Changes to a nanobody against a DUF4364 family protein

The starting design is a 124-residue nanobody modelled against a DUF4364 family protein from a Thermoplasmatales archaeon, where it lies across a largely helical, acidic surface. All structures and all shifts in binding described here come from computation, and none has been checked by experiment.

Target: MGVKLINSRRSELEILADILSKSVDGAKKTEILYQVNLSYIQLRNYLSFLIDKGLIEKETDREGKTLYRTSEKGSELLEKLNEVISLLD

Starting nanobody: QVQLVESGGGLVQAGGSLRLSCAASRRSPGPAVMAWFRQAPGKEREFVAKIKWSGGSTTYGDSVKGRFTISRDNAEYLVYLQMDSLKPEDTAVYYCAANLLVRAGVRPSDYDYWGQGTQVTVSS

Predicted structure:
Amino acid sequence: MGVKLINSRRSELEILADILSKSVDGAKKTEILYQVNLSYIQLRNYLSFLIDKGLIEKETDREGKTLYRTSEKGSELLEKLNEVISLLD
Amino acid sequence: QVQLVESGGGLVQAGGSLRLSCAASRRSPGPAVMAWFRQAPGKEREFVAKIKWSGGSTTYGDSVKGRFTISRDNAEYLVYLQMDSLKPEDTAVYYCAANLLVRAGVRPSDYDYWGQGTQVTVSS
Repeated sequence: MGVKLINSRRSELEILADILSKSVDGAKKTEILYQVNLSYIQLRNYLSFLIDKGLIEKETDREGKTLYRTSEKGSELLEKLNEVISLLD
Repeated sequence: QVQLVESGGGLVQAGGSLRLSCAASRRSPGPAVMAWFRQAPGKEREFVAKIKWSGGSTTYGDSVKGRFTISRDNAEYLVYLQMDSLKPEDTAVYYCAANLLVRAGVRPSDYDYWGQGTQVTVSS
């Protein structure tokens, strides 16, 4: 049984993993915002970082809307983050 | 997307055993946690067991501890549920579930990917 974290606050690494996991199949910004439970400012900062590092890529769907998709590098990072998080349980 | 296919369900007498299997499609990233849930008629989905892919740690629901064993095949992204000492109360549709975050717990909402389910019926 894992130890419950102090209140609901997540580390930055956990937030990165959450965003990467929700973006594997391509996600709109609003879907990430809702599913990861972030403020607009937080999401903007995390997405900027992830895109800058090549961990998430922008693409356009058929309706002209921006989708964010976890890259191959992002998938590798997600797997490593899960390994780290698992050791803290 | 991760696709999950369950197999191994069927009819068995009380006291008997069954082994369920769940095959996950391979993709990068693969599932971090795989789990079994079950749903009896008129009831909500109940957590049965989960296994973390890395390290293999397992967690069981209270109603199945000591009777059920979850395991995995590392090479094939297969997960098994060995069900021993079956009771009529174990009758349900059994669902395989998966999530890409290792912190997925015991709630159905923690899991993004689900199989179609396989029926297990335990007769008296």

Residues are numbered sequentially along each chain, not by an antibody scheme. In CDR1, Pro29 rests on target Val24, Ser75, Leu78 and Glu79. CDR3 lays Leu100, Leu101 and Val102 across two target helices, with backbone hydrogen bonds to target Asn82. Around them, binder Arg27, Lys52, Arg103 and Asp112 form salt bridges with target Asp25, Asp89, Glu14 and Lys22, respectively. Each step changes the binder and is compared with the baseline, the best design up to that point.

The first step, Pro29Arg in CDR1, ranks worse. Arginine forms salt bridges with target Glu72 and Glu79 but gives up proline's packing on Val24 and Leu78, and binder Gly30 loses its backbone hydrogen bond to target Glu79. The new charge pairs apparently cannot replace that close fit.

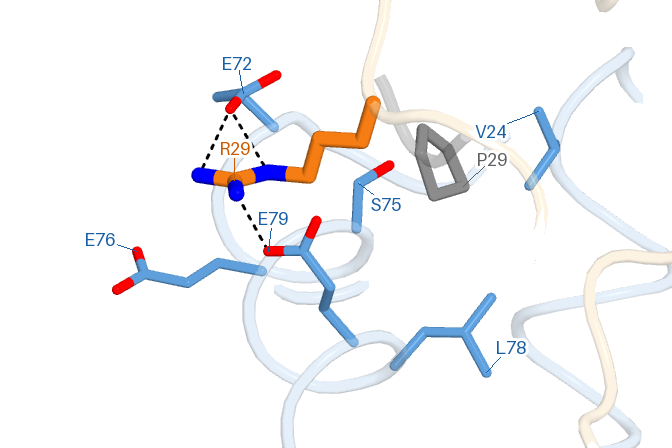
Pro29Arg near target Val24, Glu72, Leu78 and Glu79, with the old side chain gray, the new one orange and target residues blue. These views use one predicted model apiece and draw its polar contacts as dashes; only those that persist from model to model count as bonds in the text.

Leu100Gln, in CDR3, is computed to be unfavorable. The backbone bond to target Asn82 survives, but the polar side chain touches Ser21 instead of the nonpolar Val24. CDR1 also loosens, as Pro29 leaves target Leu78 and Gly30 loses its bond to target Glu79.

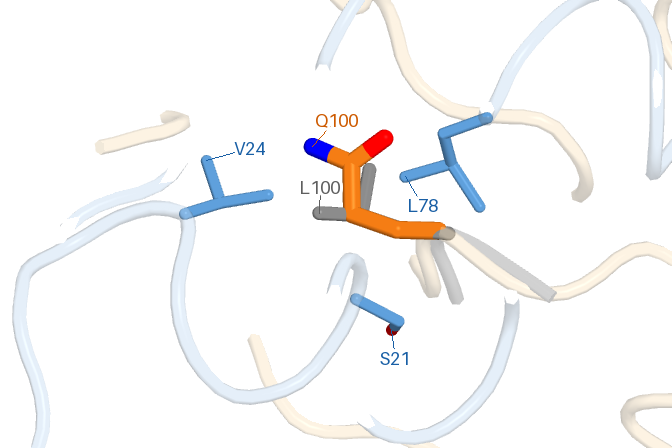
Leu100Gln with target Ser21, Val24 and Leu78.

Ser28Lys + Ser54Thr outperforms the baseline in silico and replaces it. In CDR1, Lys28 makes a salt bridge with target Glu79, which serine only grazed. In CDR2, Thr54 stays as distant from target Glu83 and Ser86 as serine was, while binder Leu100 gains contact with target Ser21. The salt bridge is a plausible cause, but the step does not separate the two changes.

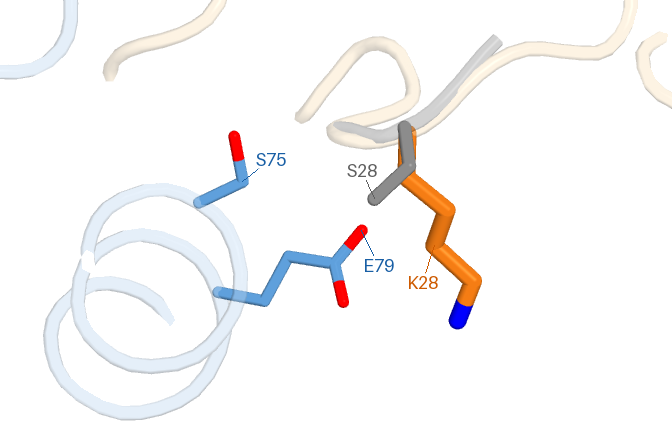
Ser28Lys with target Ser75 and Glu79.

Tyr113Lys, at the end of CDR3, ranks far worse. A hydrogen bond to target Asp25 becomes a salt bridge, which alone does not explain so large a drop. A flexible lysine may be a poor substitute for a rigid ring at this spot.

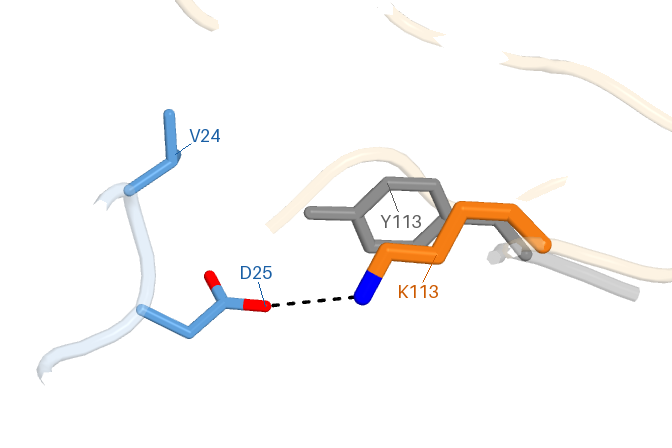
Tyr113Lys with target Val24 and Asp25.

Lys28Ala + Leu101Ala is predicted to be damaging. Ala28 cannot bridge to target Glu79, and Ala101 scarcely reaches target Ala17, Asp18 and Ser21, which leucine covered. Binder Arg103 also leaves target Glu14 and Ile85 for the like-charged Arg10. Either truncation could be responsible.

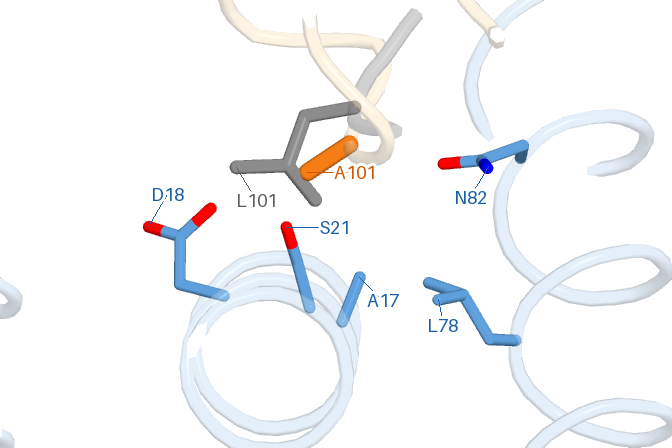
Leu101Ala with target Ala17, Asp18 and Ser21.

Leu101Thr + Tyr113Trp underperforms in silico. Threonine keeps only target Ala17 of leucine's three partners, and tryptophan loses the hydrogen bond to target Asp25. Binder Arg103 gains a salt bridge with target Asp18 but again drifts from Ile85 toward Arg10. With both positions losing contacts, neither can be singled out.

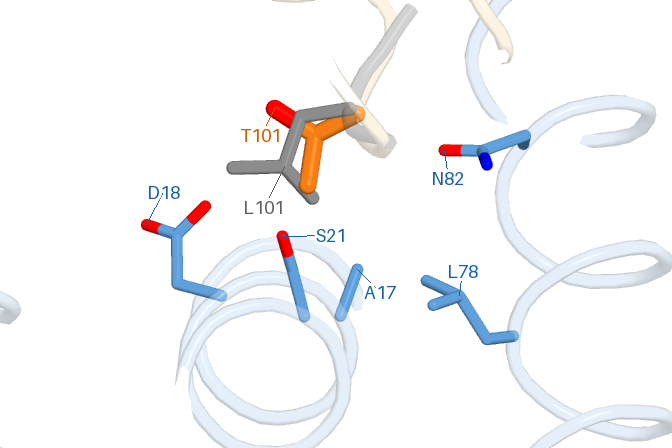
Leu101Thr with target Ala17, Asp18 and Ser21.

Gly105Trp, in CDR3, ranks worse. Neither residue holds a stable contact with the target, and the only gain is binder Val102 touching target Ser86, so the contacts offer no explanation. The loop may need glycine's backbone freedom.

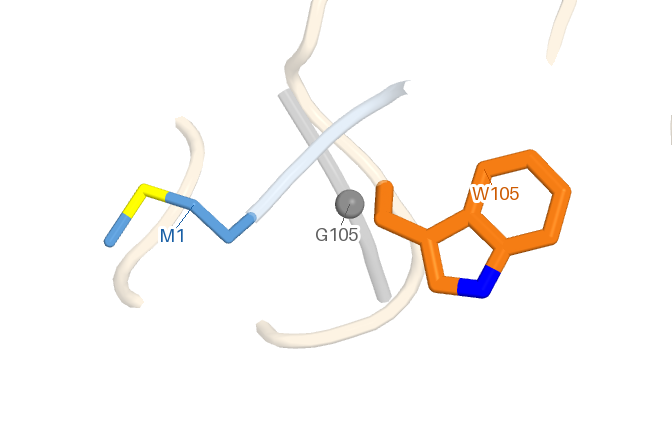
Gly105Trp with target Met1.

Leu101Phe is computed to be favorable and joins the baseline. The ring keeps leucine's contacts with target Ala17 and Asp18 and trades Ser21 for Glu14, farther along the helix. A broad, flat side chain seems to suit this surface, where it can lie against the alanine and the carbon portions of the acidic residues.

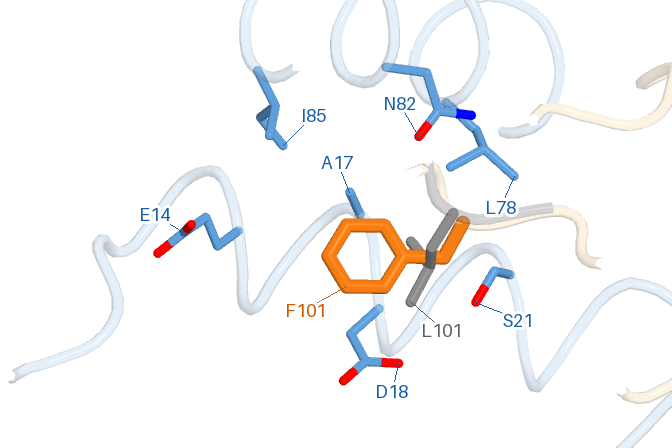
Leu101Phe with target Glu14, Ala17, Asp18 and Ser21.

Lys28Ile + Leu100Ile is predicted to be severely damaging. Ile28 packs on target Ser75, whereas lysine in the current baseline only brushes Ser75 and Glu79. Ile100 keeps leucine's contacts and adds target Leu78. Binder Thr54 and Phe101 gain contacts too, but Gln1 loses its backbone bond to target Asp25 and Arg103 leaves target Ile85. These shifts do not readily explain the size of the loss. The removed charge or isoleucine's branching next to the backbone could matter.

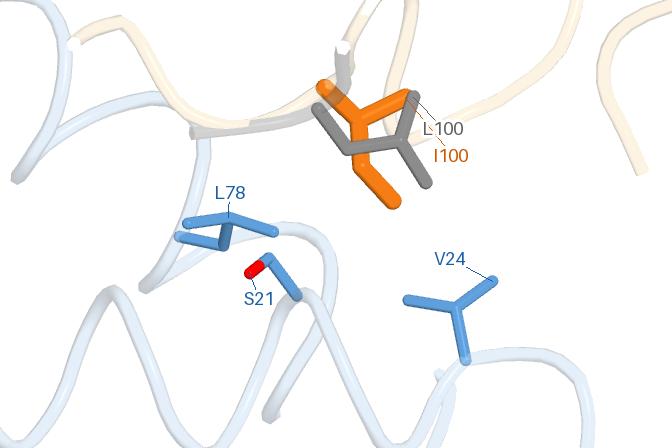
Leu100Ile with target Ser21, Val24 and Leu78.

Leu100Gly is computed to be unfavorable. The backbone bond to target Asn82 remains, while the packing on Ser21 and Val24 disappears. As with glutamine, leaving the target's Val24 without this partner appears costly.

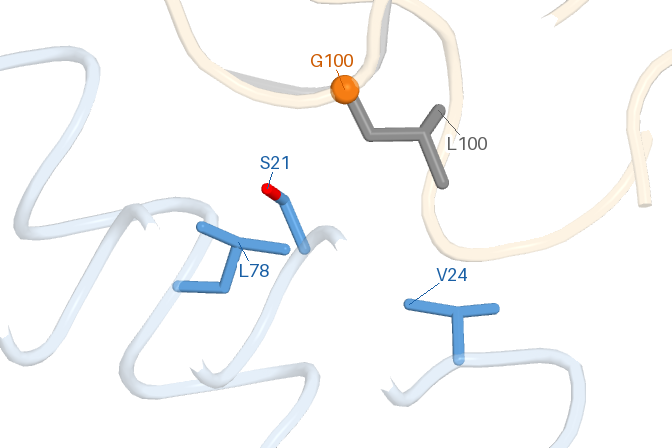
Leu100Gly with target Ser21, Val24 and Leu78.

Phe101Tyr is predicted to be tolerated, with no real gain, so phenylalanine stays. Tyrosine still lies on target Ala17 and Asp18, and a hydrogen bond to the backbone of Glu14 replaces packing on that residue. The ring the two share is probably what counts.

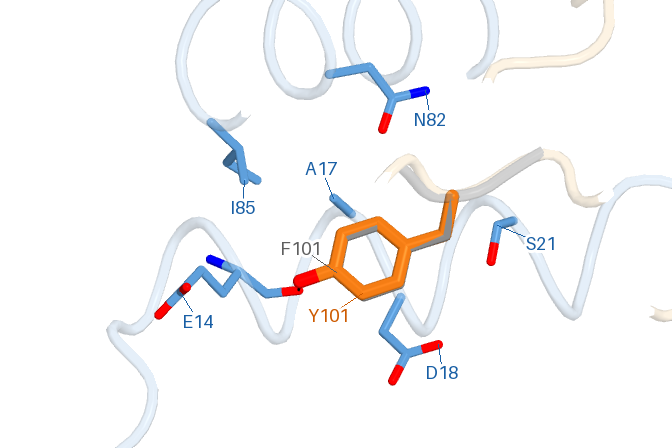
Phe101Tyr with target Glu14, Ala17 and Asp18.

Phe101Ile underperforms by a wide margin in silico. Isoleucine touches target Ala17 and Asp18 but reaches neither Glu14, as the rings do, nor Ser21, as leucine did. This suggests that the position needs reach and shape as well as hydrophobicity.

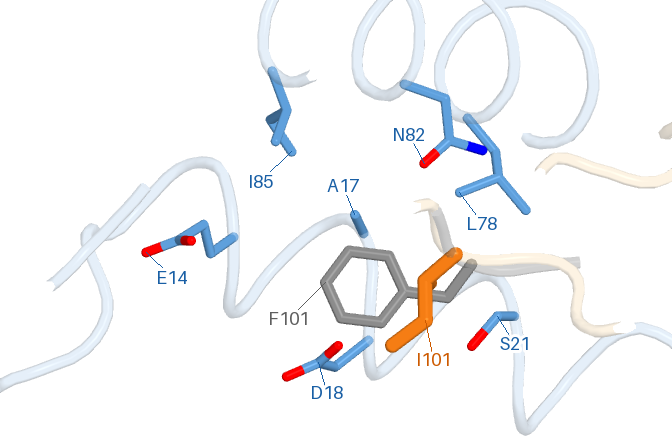
Phe101Ile with target Glu14, Ala17, Asp18 and Ser21.

Thr54Asp ranks about level with the baseline and is not kept. Threonine by now packs on target Glu83, and aspartate puts a like charge beside it. The lack of a penalty suggests a peripheral position where water can screen the repulsion.

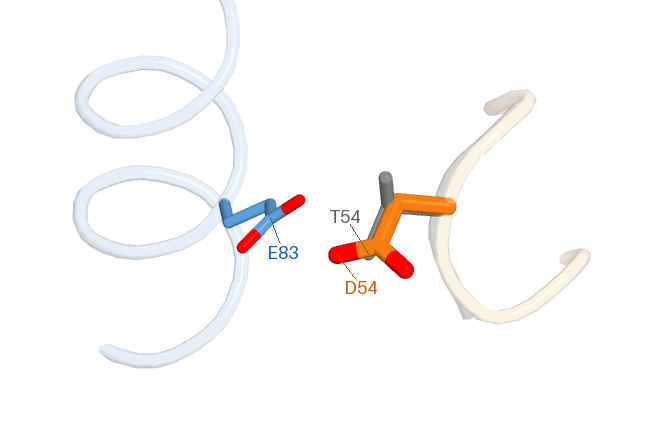
Thr54Asp with target Glu83.

Arg27Tyr, in CDR1, is computed to be neutral, and arginine remains. The salt bridge to target Asp25 becomes a hydrogen bond, so a positive charge seems unnecessary here.

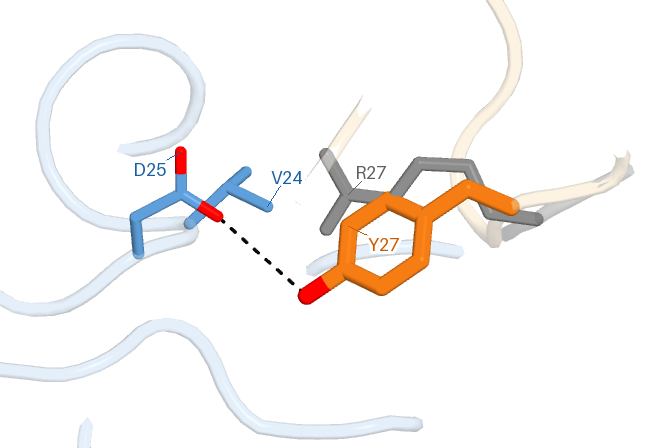
Arg27Tyr with target Val24 and Asp25.

Ala32Leu + Phe101Tyr ranks far worse. The complex no longer settles into a reliable modelled arrangement, so its contacts cannot be read. Because Phe101Tyr alone was tolerated, suspicion falls on Leu32 in CDR1. Alanine there sits against target Asn82, and leucine may crowd the residue that anchors the CDR3 backbone.

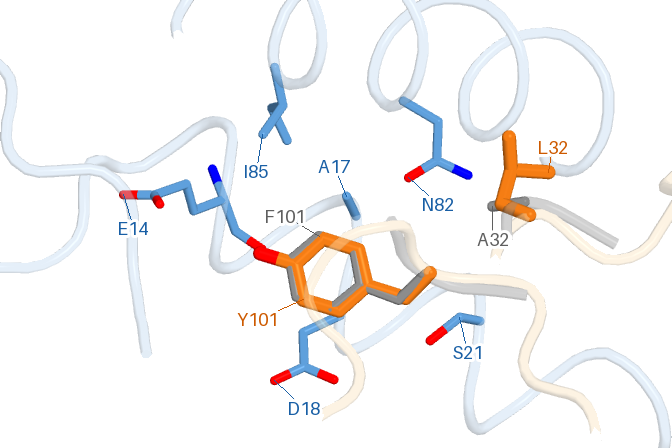
Ala32Leu + Phe101Tyr with target Glu14, Ala17, Asp18 and Asn82.

Leu100His performs about as well as the baseline in silico and is not carried forward. Histidine preserves the packing on target Ser21 and Val24 and the backbone bond to Asn82. Elsewhere, binder Phe101 gains a backbone bond to target Ser21, Arg103 touches target Asp89, and Pro29 slips off target Glu79. Some polarity seems acceptable when the side chain still covers the valine.

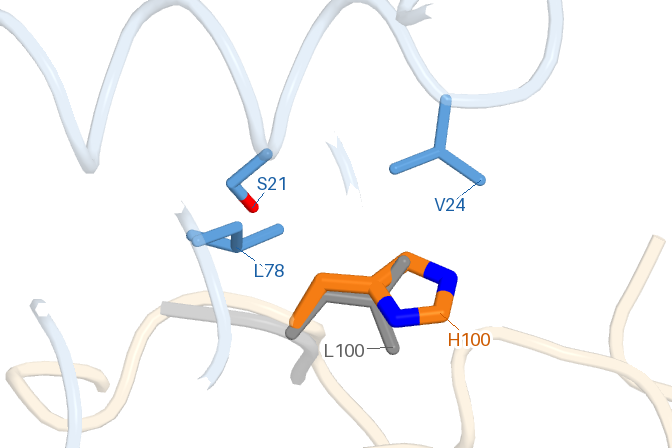
Leu100His with target Ser21, Val24 and Leu78.

Gly30Arg, in CDR1, is predicted to be advantageous and becomes part of the baseline. Arginine keeps glycine's backbone bond to target Glu79, packs along that residue, and forms salt bridges with both Glu79 and Glu83. Binder Thr54 gains target Ser86, while Arg103 loses target Ile85. Unlike arginine at position 29, this one adds charge pairs without displacing a packing side chain, which probably accounts for the gain.

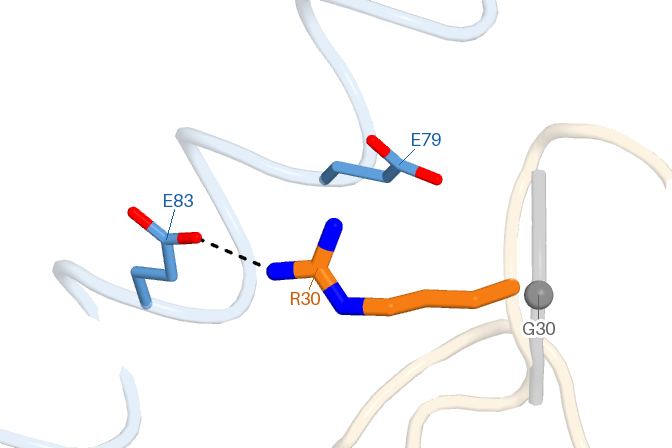
Gly30Arg with target Glu79 and Glu83.

Pro29Thr ranks worse. Threonine retains target Val24 but loses Ser75, Leu78 and Glu79. Together with the arginine result, this suggests that proline's compact ring fits the patch particularly well, and it may also steady the loop.

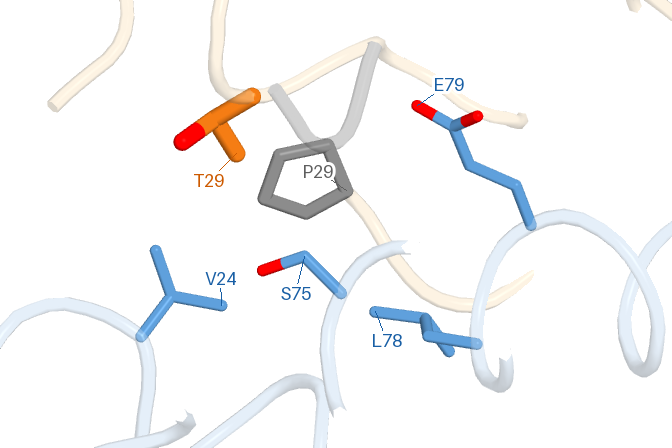
Pro29Thr with target Val24, Ser75, Leu78 and Glu79.

The best design overall carries Ser28Lys + Gly30Arg + Ser54Thr + Leu101Phe. It ranks far better than the start, and its interface is predicted with confidence.

Final nanobody: QVQLVESGGGLVQAGGSLRLSCAASRRKPRPAVMAWFRQAPGKEREFVAKIKWTGGSTTYGDSVKGRFTISRDNAEYLVYLQMDSLKPEDTAVYYCAANLFVRAGVRPSDYDYWGQGTQVTVSS

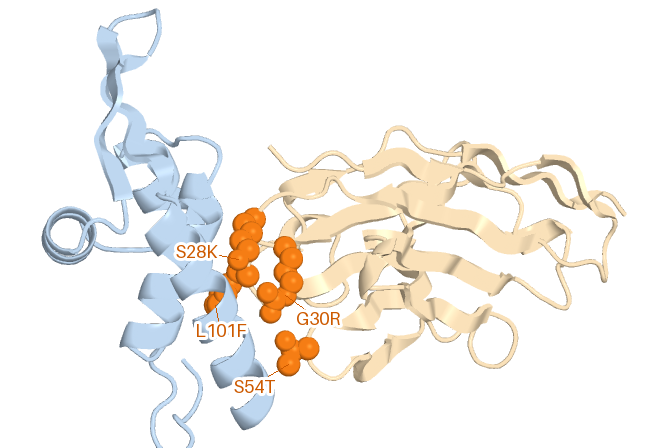
The whole final complex, with the target pale blue, the binder pale orange and the side chains that differ from the start as orange spheres.

On this target, the predictions favor a closely fitted center bordered by charge pairs. The binder does best with proline at 29 against target Val24 and Leu78, leucine or histidine at 100 over target Ser21 and Val24, and phenylalanine or tyrosine at 101 along target Glu14, Ala17 and Asp18. The backbones of binder residues 100 and 102 hold target Asn82, beside which position 32 should probably stay small. Arginine at 30 suits target Glu79 and Glu83, and tyrosine at 113 suits target Asp25. The salt bridges from binder Lys52, Arg103 and Asp112 are present in the final model, though never tested directly. Positions 27 and 54 appear more forgiving, and the value of Lys28 alone is unsettled.

The predictions argue against glycine or glutamine at 100, isoleucine and probably smaller residues at 101, and tryptophan at 105. They also argue against replacing Pro29 or Tyr113 for the sake of a salt bridge: even on this acidic surface, positive charge is most clearly favored where it leaves the existing fit intact.